Interviewer: What is the target?

Designer: An ABM domain-containing protein from Methanoculleus, or possibly one domain of it.

Interviewer: And the site?

Designer: A largely hydrophobic face of its β-sheet, with an exposed strand edge and flanking helices. All structures and binding effects here are computed, not measured.

Interviewer: The target sequence is MVVARMSVWKFKSGRRESAFNAIEQIKANAQKTDGFMGHLFLMPQENPDSMTAISLWENEEAARSSMQGLFQEASRDLTEYISSPPEVTTYRVYSANVSDVRPQMAQPV

The starting minibinder, 69 residues long, is MEKLEPVPLTPESLKELREIANDPSDPLADFVKMVLKVAEKKGNFDVLGFLMRIVEWLKENPGYEVEGI

In silico complex, binder last:
């Protein structure tokens, strides 16, 4: 089962761009990590001190292993740039069977 | 941050993901291209529904600078 890790990084005021060299190294290290499928970085224009990273892992063991290694190294390398620990959410990624779900009932708002 | 849940994969969803992957001006192109390649090589398409949810979420939330690999 594919696993997604979403992490929200809060930078010290004006320090996000200073972290870009460290972030490039984290990207490079991720590509060498077993089970890595891809990385997405989202940088909101309204909040220039925030970044959301989404990483995809081919199974739960790869996600767990990268949390203990790659992610801990990333957190250490970013420590001088961030104002607080990253907030992490993990998702199990699976296809929903649409024949069992009514669209209007699955759309809260 | 909003909870992200996969969108069911349809032929239309897959066509949209392939169009994004083949549009070098789309900031998601490289990310979608990589995920499509891995999904096809591994025969694991569950991740594409999650990818489609991200694409839809970004359309609904246009204030992000996006970079993928």
């Amino acid at each position: 089962m594919v696993v997604a890790r979403m992490s929200v990084w809060k930078f010290k005021s004006g320090r996000r761009e200073s972290a870009f060299n460290a972030i490039e190294q984290i990207k490079a290290n991720a590509q060498k990590t077993d089970g890595f499928m891809g990385h997405l970085f989202l940088m909101p224009q309204e909040n220039p001190d925030s970044m959301t990273a989404i990483s995809l892992w081919e199974n739960e063991e790869a996600a767990r292993s990268s949390m203990q290694g790659l992610f801990q190294e990333a957190s250490r390398d970013l420590t001088e740039y961030i104002s607080s620990p990253p907030e992490v959410t993990t998702y199990r990624v699976y296809s929903a069977n649409v024949s069992d779900v009514r669209p209007q009932m699955a759309q809260p708002v | 941050m909003e909870k992200l849940e996969p969108v069911p994969l349809t032929p239309e969803s897959l066509k949209e993901l392939r169009e994004i992957a083949n549009d070098p001006s789309d900031p998601l192109a490289d990310f979608v291209k990589m995920v499509l390649k891995v999904a096809e090589k591994k025969g694991n398409f569950d991740v594409l529904g999650f990818l489609m949810r991200i694409v839809e979420w970004l359309k609904e939330n246009p204030g992000y600078e996006v970079e993928g690999i």

How do they meet?

Designer: The binder's second and third helices rest on the sheet, while its C-terminal strand pairs with the target's edge strand, from His39 to Met43. Each variant is built on the incumbent, the best design so far, and compared with it.

Interviewer: Judge the N44K+I69V variant: does predicted binding drop?

Designer: No, it climbs, and both mutations are kept. Asn44, in a binder loop, only grazes the target's Val2; the longer lysine packs against it and hydrogen-bonds to the backbone of the target's Glu58. At the binder strand's end, Val69 keeps the backbone bond to the target's His39, trading contact with Lys27 for Gln31. Either mutation could be responsible.

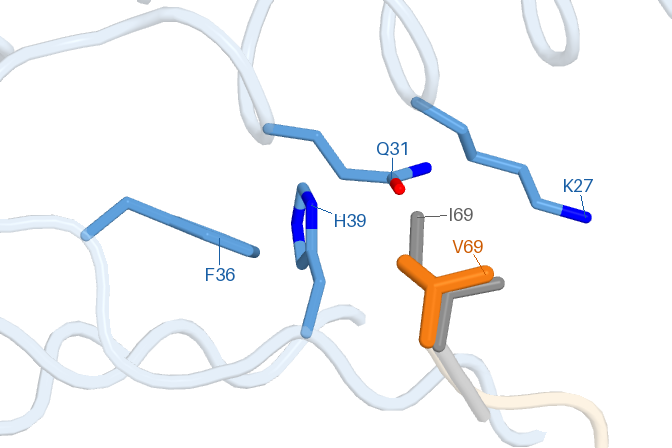
I69V near the target's Lys27, Gln31, Phe36 and His39, with the old side chain gray, the new orange and the target blue. The close-ups each come from a single predicted structure, whose polar contacts are dashed; the text counts only contacts that most of the models share.

Interviewer: Would you expect P11Y+A39Y to help the binder engage?

Designer: No, it should hinder engagement badly, leaving no reliable pose. Pro11, in the binder's first helix, has no consistent target contact, and Ala39, in the second, just brushes the target's Met37. A bulky ring may not fit at one of them.

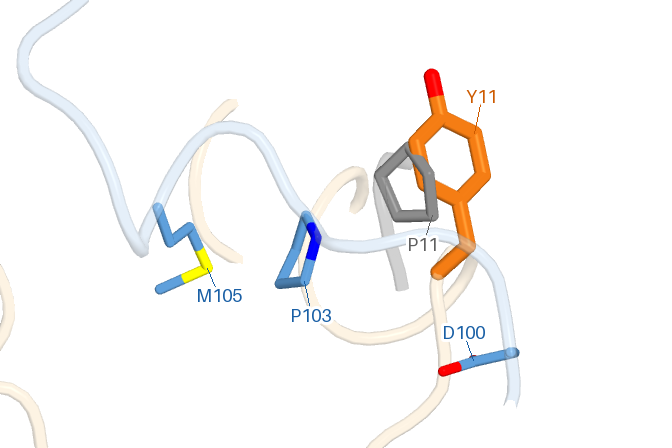
P11Y with the target's Asp100, Pro103 and Met105.

Interviewer: Does the L14I variant bind more tightly than the incumbent?

Designer: No, predicted binding is essentially unchanged, so leucine stays. Leu14, in the binder's first helix, lies against the target's Met105. Isoleucine also reaches Val101 and Gln104 on that target helix, but the wider contact brings no evident gain.

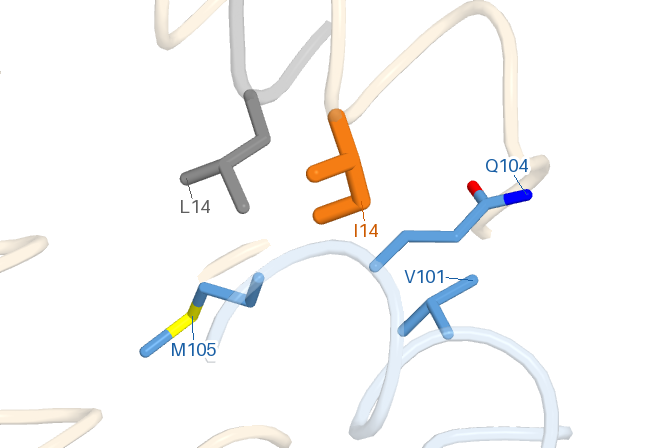
L14I with the target's Val101, Gln104 and Met105.

Interviewer: Any binding penalty from P11M?

Designer: None predicted, and no bonus either, so the incumbent stands. Unlike proline, the flexible methionine settles against the target's Val101 and Gln104. Extra packing on this helix again seems to count for little.

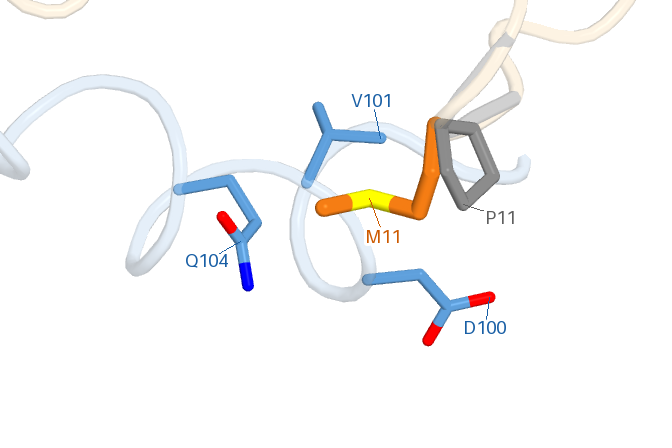
P11M near the target's Asp100, Val101 and Gln104, with the old binder laid onto the new pose.

Interviewer: Is the E65K+V69A variant worse at binding?

Designer: Yes, far worse in the prediction. Both binder strand positions keep their backbone bonds, to the target's Met43 and His39 respectively. But alanine loses valine's packing on the target's Gln31 and His39, and lysine reverses a charge without adding contacts. Either could be costly.

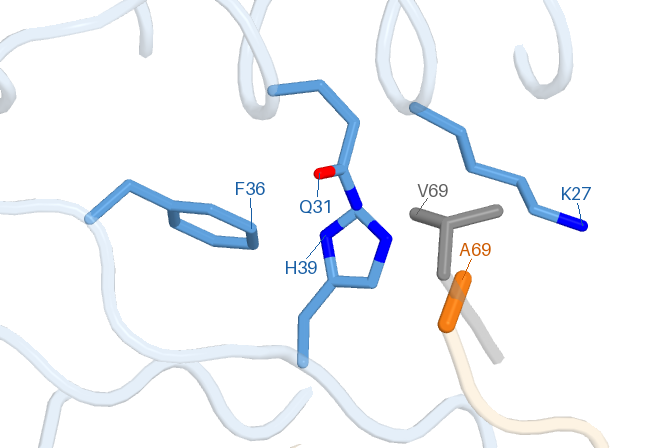
V69A with the target's Lys27, Gln31, Phe36 and His39.

Interviewer: Judge L4I+F50H: does binding drop?

Designer: Yes, predicted binding drops steeply, and the pose becomes uncertain. The binder's Leu4, in its N-terminal loop, only skims the target's Tyr91, whereas Phe50, in the third helix, covers the target's Ala4, Leu56 and Val93. A polar histidine on that greasy patch is the likelier culprit.

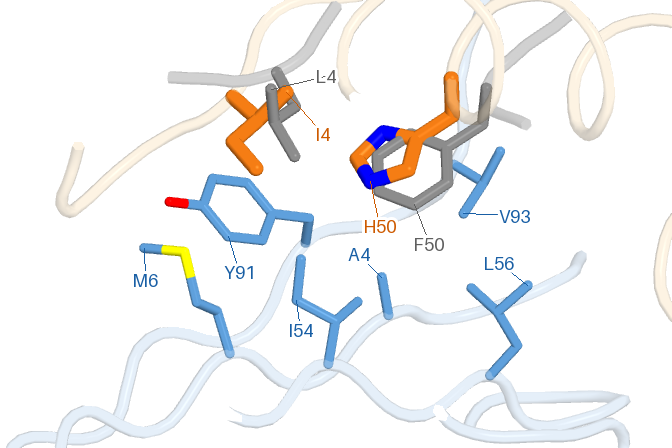
F50H and L4I with the target's Ala4, Met6, Ile54, Leu56, Tyr91 and Val93.

Interviewer: Would you expect E65I to help?

Designer: Yes, it should help, and it joins the incumbent. The binder's Glu65 offers only a backbone bond to the target's Met43. Isoleucine keeps that and packs against Met43 and Gln45, while the binder's Glu67 also comes to rest on Met43. A β-branched hydrophobic side chain favors strands and plausibly suits the neighboring methionine.

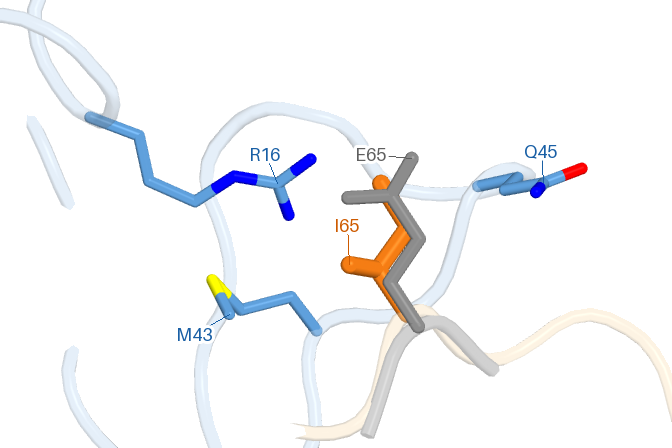
E65I with the target's Arg16, Met43 and Gln45.

Interviewer: Does K3Q+F50Y bind more tightly than the new incumbent?

Designer: No, predicted binding is much weaker, with no dependable pose. The binder's Lys3 has no lasting target contact, so suspicion falls on position 50. Tyrosine adds just a hydroxyl, but burying one without a partner near the target's Ala4, Leu56 and Val93 would be expensive.

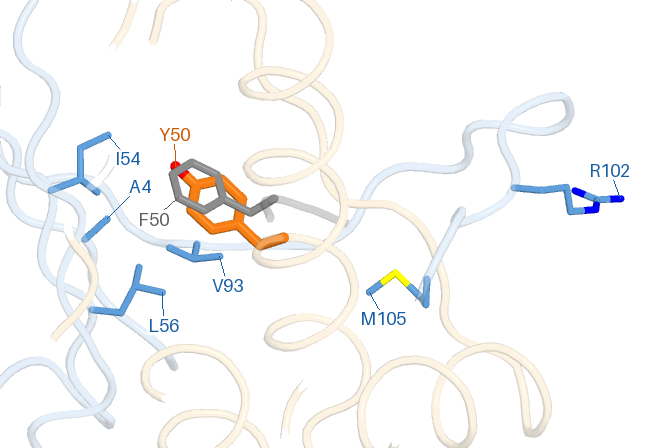
F50Y with the target's Ala4, Ile54, Leu56, Val93, Arg102 and Met105.

Interviewer: Any penalty from M34I+I65E?

Designer: Yes, a large predicted penalty. Restoring the binder's Glu65 removes the packing on the target's Met43 and Gln45, undoing the earlier gain. In the binder's second helix, Met34 grazes the target's Met37 and Gly38, and isoleucine only Met37. That mutation may add to the loss.

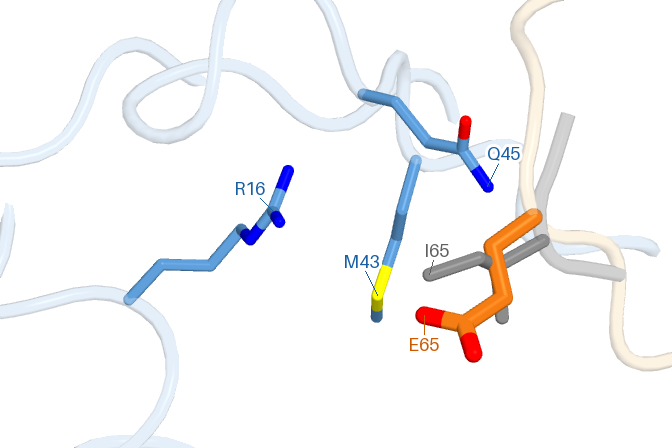
I65E with the target's Arg16, Met43 and Gln45.

Interviewer: Is the I65T variant worse than the incumbent?

Designer: Yes, it is predicted to be worse. Threonine is also β-branched and keeps the backbone bond to the target's Met43, but the side-chain packing disappears. Branching alone seems insufficient without isoleucine's larger nonpolar surface.

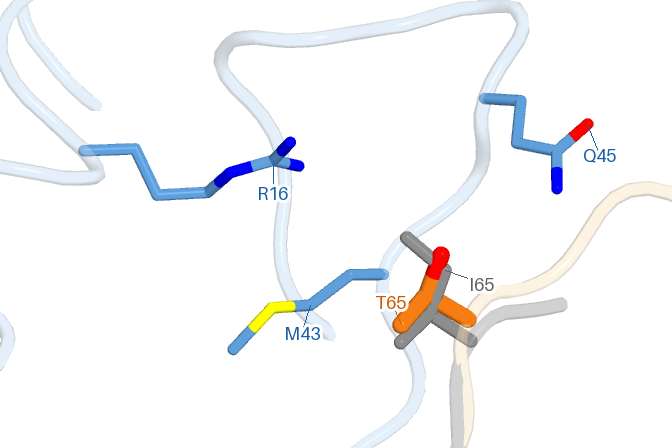
I65T with the target's Arg16, Met43 and Gln45.

Interviewer: Judge K3V+Y64V: does binding drop?

Designer: Yes, sharply, according to the prediction. The binder's Val3 gains contact with the target's Tyr94. On the binder strand, however, Tyr64 spans the target's Leu42, Met43 and Pro44, and valine misses Met43. The binder's Leu58 also leaves the target's Leu42. Losing the ring probably loosens this corner.

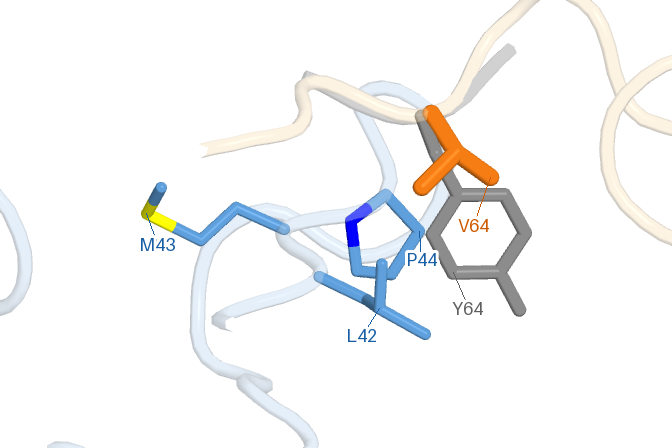
Y64V with the target's Leu42, Met43 and Pro44.

Interviewer: Would you expect M34I alone to help?

Designer: No, it should hinder engagement, though less than when paired with I65E. The binder's light touch on the target's Met37 and Gly38 shrinks to Met37, which hardly explains the loss. Perhaps isoleucine sits less comfortably in the helix.

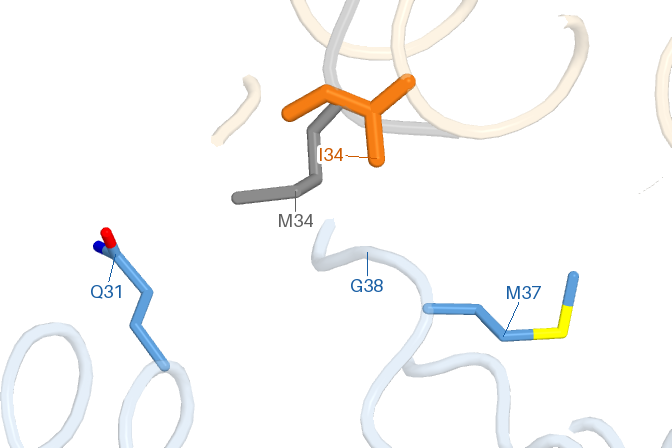
M34I with the target's Gln31, Met37 and Gly38.

Interviewer: Does K44V+Y64E bind more tightly?

Designer: No, predicted binding is far weaker, and no convincing pose emerges. Valine lacks the reach of the binder's Lys44, which lies against the target's Val2, and glutamate puts a charge where Tyr64 covered the target's Leu42 and Pro44. Both are plausible causes.

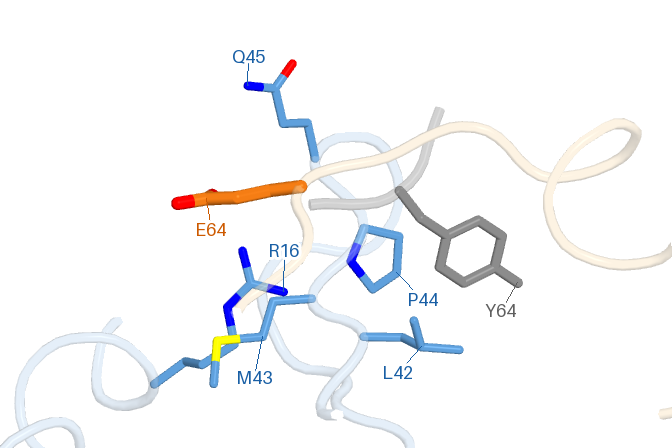
Y64E with the target's Arg16, Leu42, Met43, Pro44 and Gln45.

Interviewer: Any penalty from F50M+I65L?

Designer: Yes, a heavy one is predicted, although both remain hydrophobic. The binder's Met50 holds the target's Val93 but loses Ala4 and Leu56. Leu65 keeps its backbone bond but lacks isoleucine's packing on the target's Met43 and Gln45. Shape appears to matter, though the blame cannot be divided.

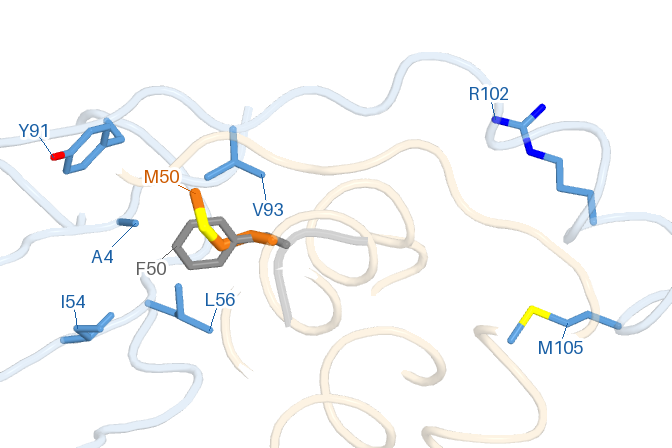
F50M with the target's Ala4, Ile54, Leu56, Tyr91, Val93, Arg102 and Met105.

Interviewer: Is L9D+L58I worse than the incumbent?

Designer: Yes, much worse, as modelled. Leu9, in the binder's N-terminal loop, nestles against the target's Val98 and Val101. Aspartate gives those up for a hydrogen bond to Ser95 and contact with Arg102. In the binder's third helix, Ile58 still meets the target's Leu42, so the lost hydrophobic cover at position 9 is the likelier cause.

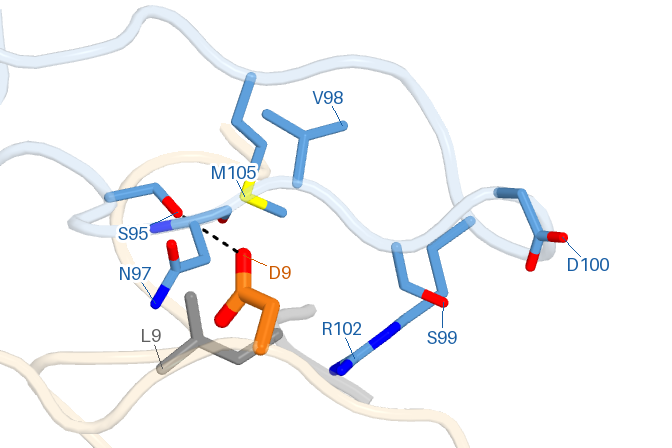
L9D with nearby target residues, including Ser95, Val98 and Arg102.

Interviewer: Judge D46E+E67M: does predicted binding drop?

Designer: No, it climbs, and both are carried forward. In the binder's third helix, Asp46 touches the target's Ser95; the longer glutamate adds Val2 and Val93 and hydrogen-bonds to Val2's backbone. On the binder strand, Glu67 forms a salt bridge with the target's Lys27 but sits near the like-charged Glu24. Methionine gives up both interactions and packs against the target's Phe20, Ile23, Glu24 and Met43, keeping the backbone bond to Phe41. Both changes look useful, but neither is isolated.

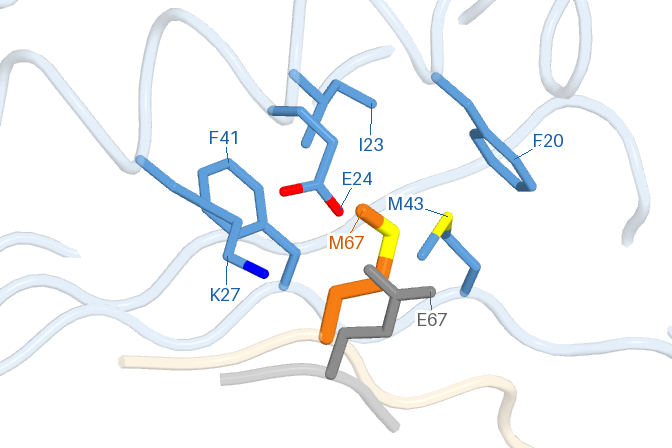
E67M with the target's Phe20, Ile23, Glu24, Lys27, Phe41 and Met43.

Interviewer: Would you expect F31W+K44E to help?

Designer: No, it should hinder engagement greatly. In the binder's second helix, Trp31 meets the same target residues as Phe31: Gly38, His39, Leu40 and Leu56. Glu44, though, loses lysine's hold on the target's Val2 and Glu58, and Glu58 may repel it. The larger ring could also contribute.

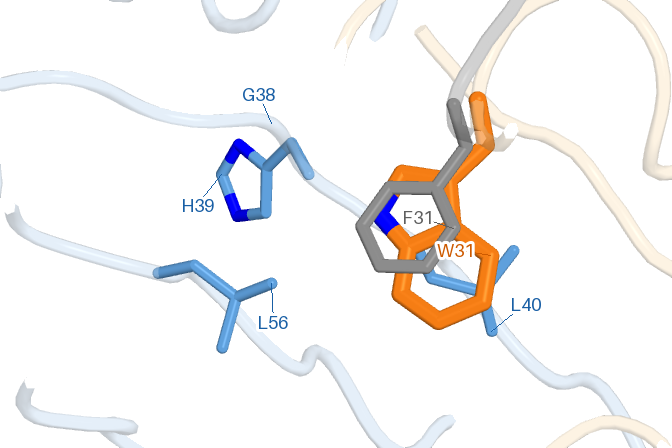
F31W with the target's Gly38, His39, Leu40 and Leu56.

Interviewer: Does F31I+G68V bind more tightly?

Designer: No, predicted binding is far weaker, without a trustworthy pose. Isoleucine lacks the flat ring that the binder's Phe31 lays on the sheet. Valine adds bulk where the binder strand's Gly68 passes close to the target's Lys27, His39 and Leu40. Either might disrupt docking.

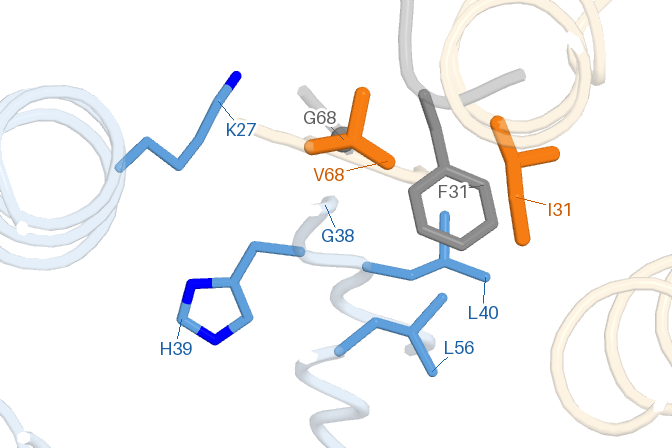
F31I and G68V near the target's Lys27, Gly38, His39, Leu40 and Leu56, with the variant laid onto the earlier design's pose.

Interviewer: Which design comes out best overall?

Designer: The one carrying N44K+D46E+E65I+E67M+I69V, predicted to bind far better than the start, with a confidently modelled interface.

Its sequence is MEKLEPVPLTPESLKELREIANDPSDPLADFVKMVLKVAEKKGKFEVLGFLMRIVEWLKENPGYIVMGV

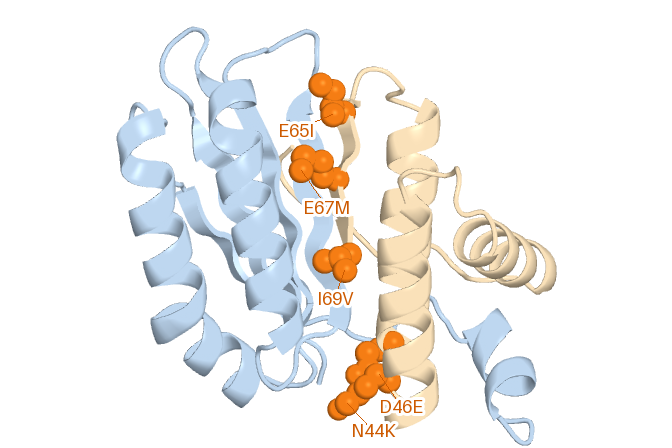
The final complex, target pale blue and binder pale orange, with side chains that differ from the start as orange spheres.

Interviewer: What does this target want from a binder?

Designer: The predictions favor a strand paired with the target's edge and lined with fitted, largely nonpolar side chains. That means the binder's Tyr64 over the target's Leu42 and Pro44, Ile65 against Met43, Met67 toward Phe20 and Ile23, and Val69 at the end. Isoleucine at 65 has the clearest support, since it is tested alone.

On the sheet, they favor the binder's Phe31 and Phe50, with Met34 retained. At the rim, the binder's long Lys44 and Glu46 reach target backbone, while Leu9 supplies hydrophobic cover.

They argue against polar or smaller replacements at 50, 64 and 65, acids at 9 and 44, and isoleucine at 34, although most of those warnings rest on paired mutations. Extra packing from binder positions 11 and 14 earns no predicted benefit.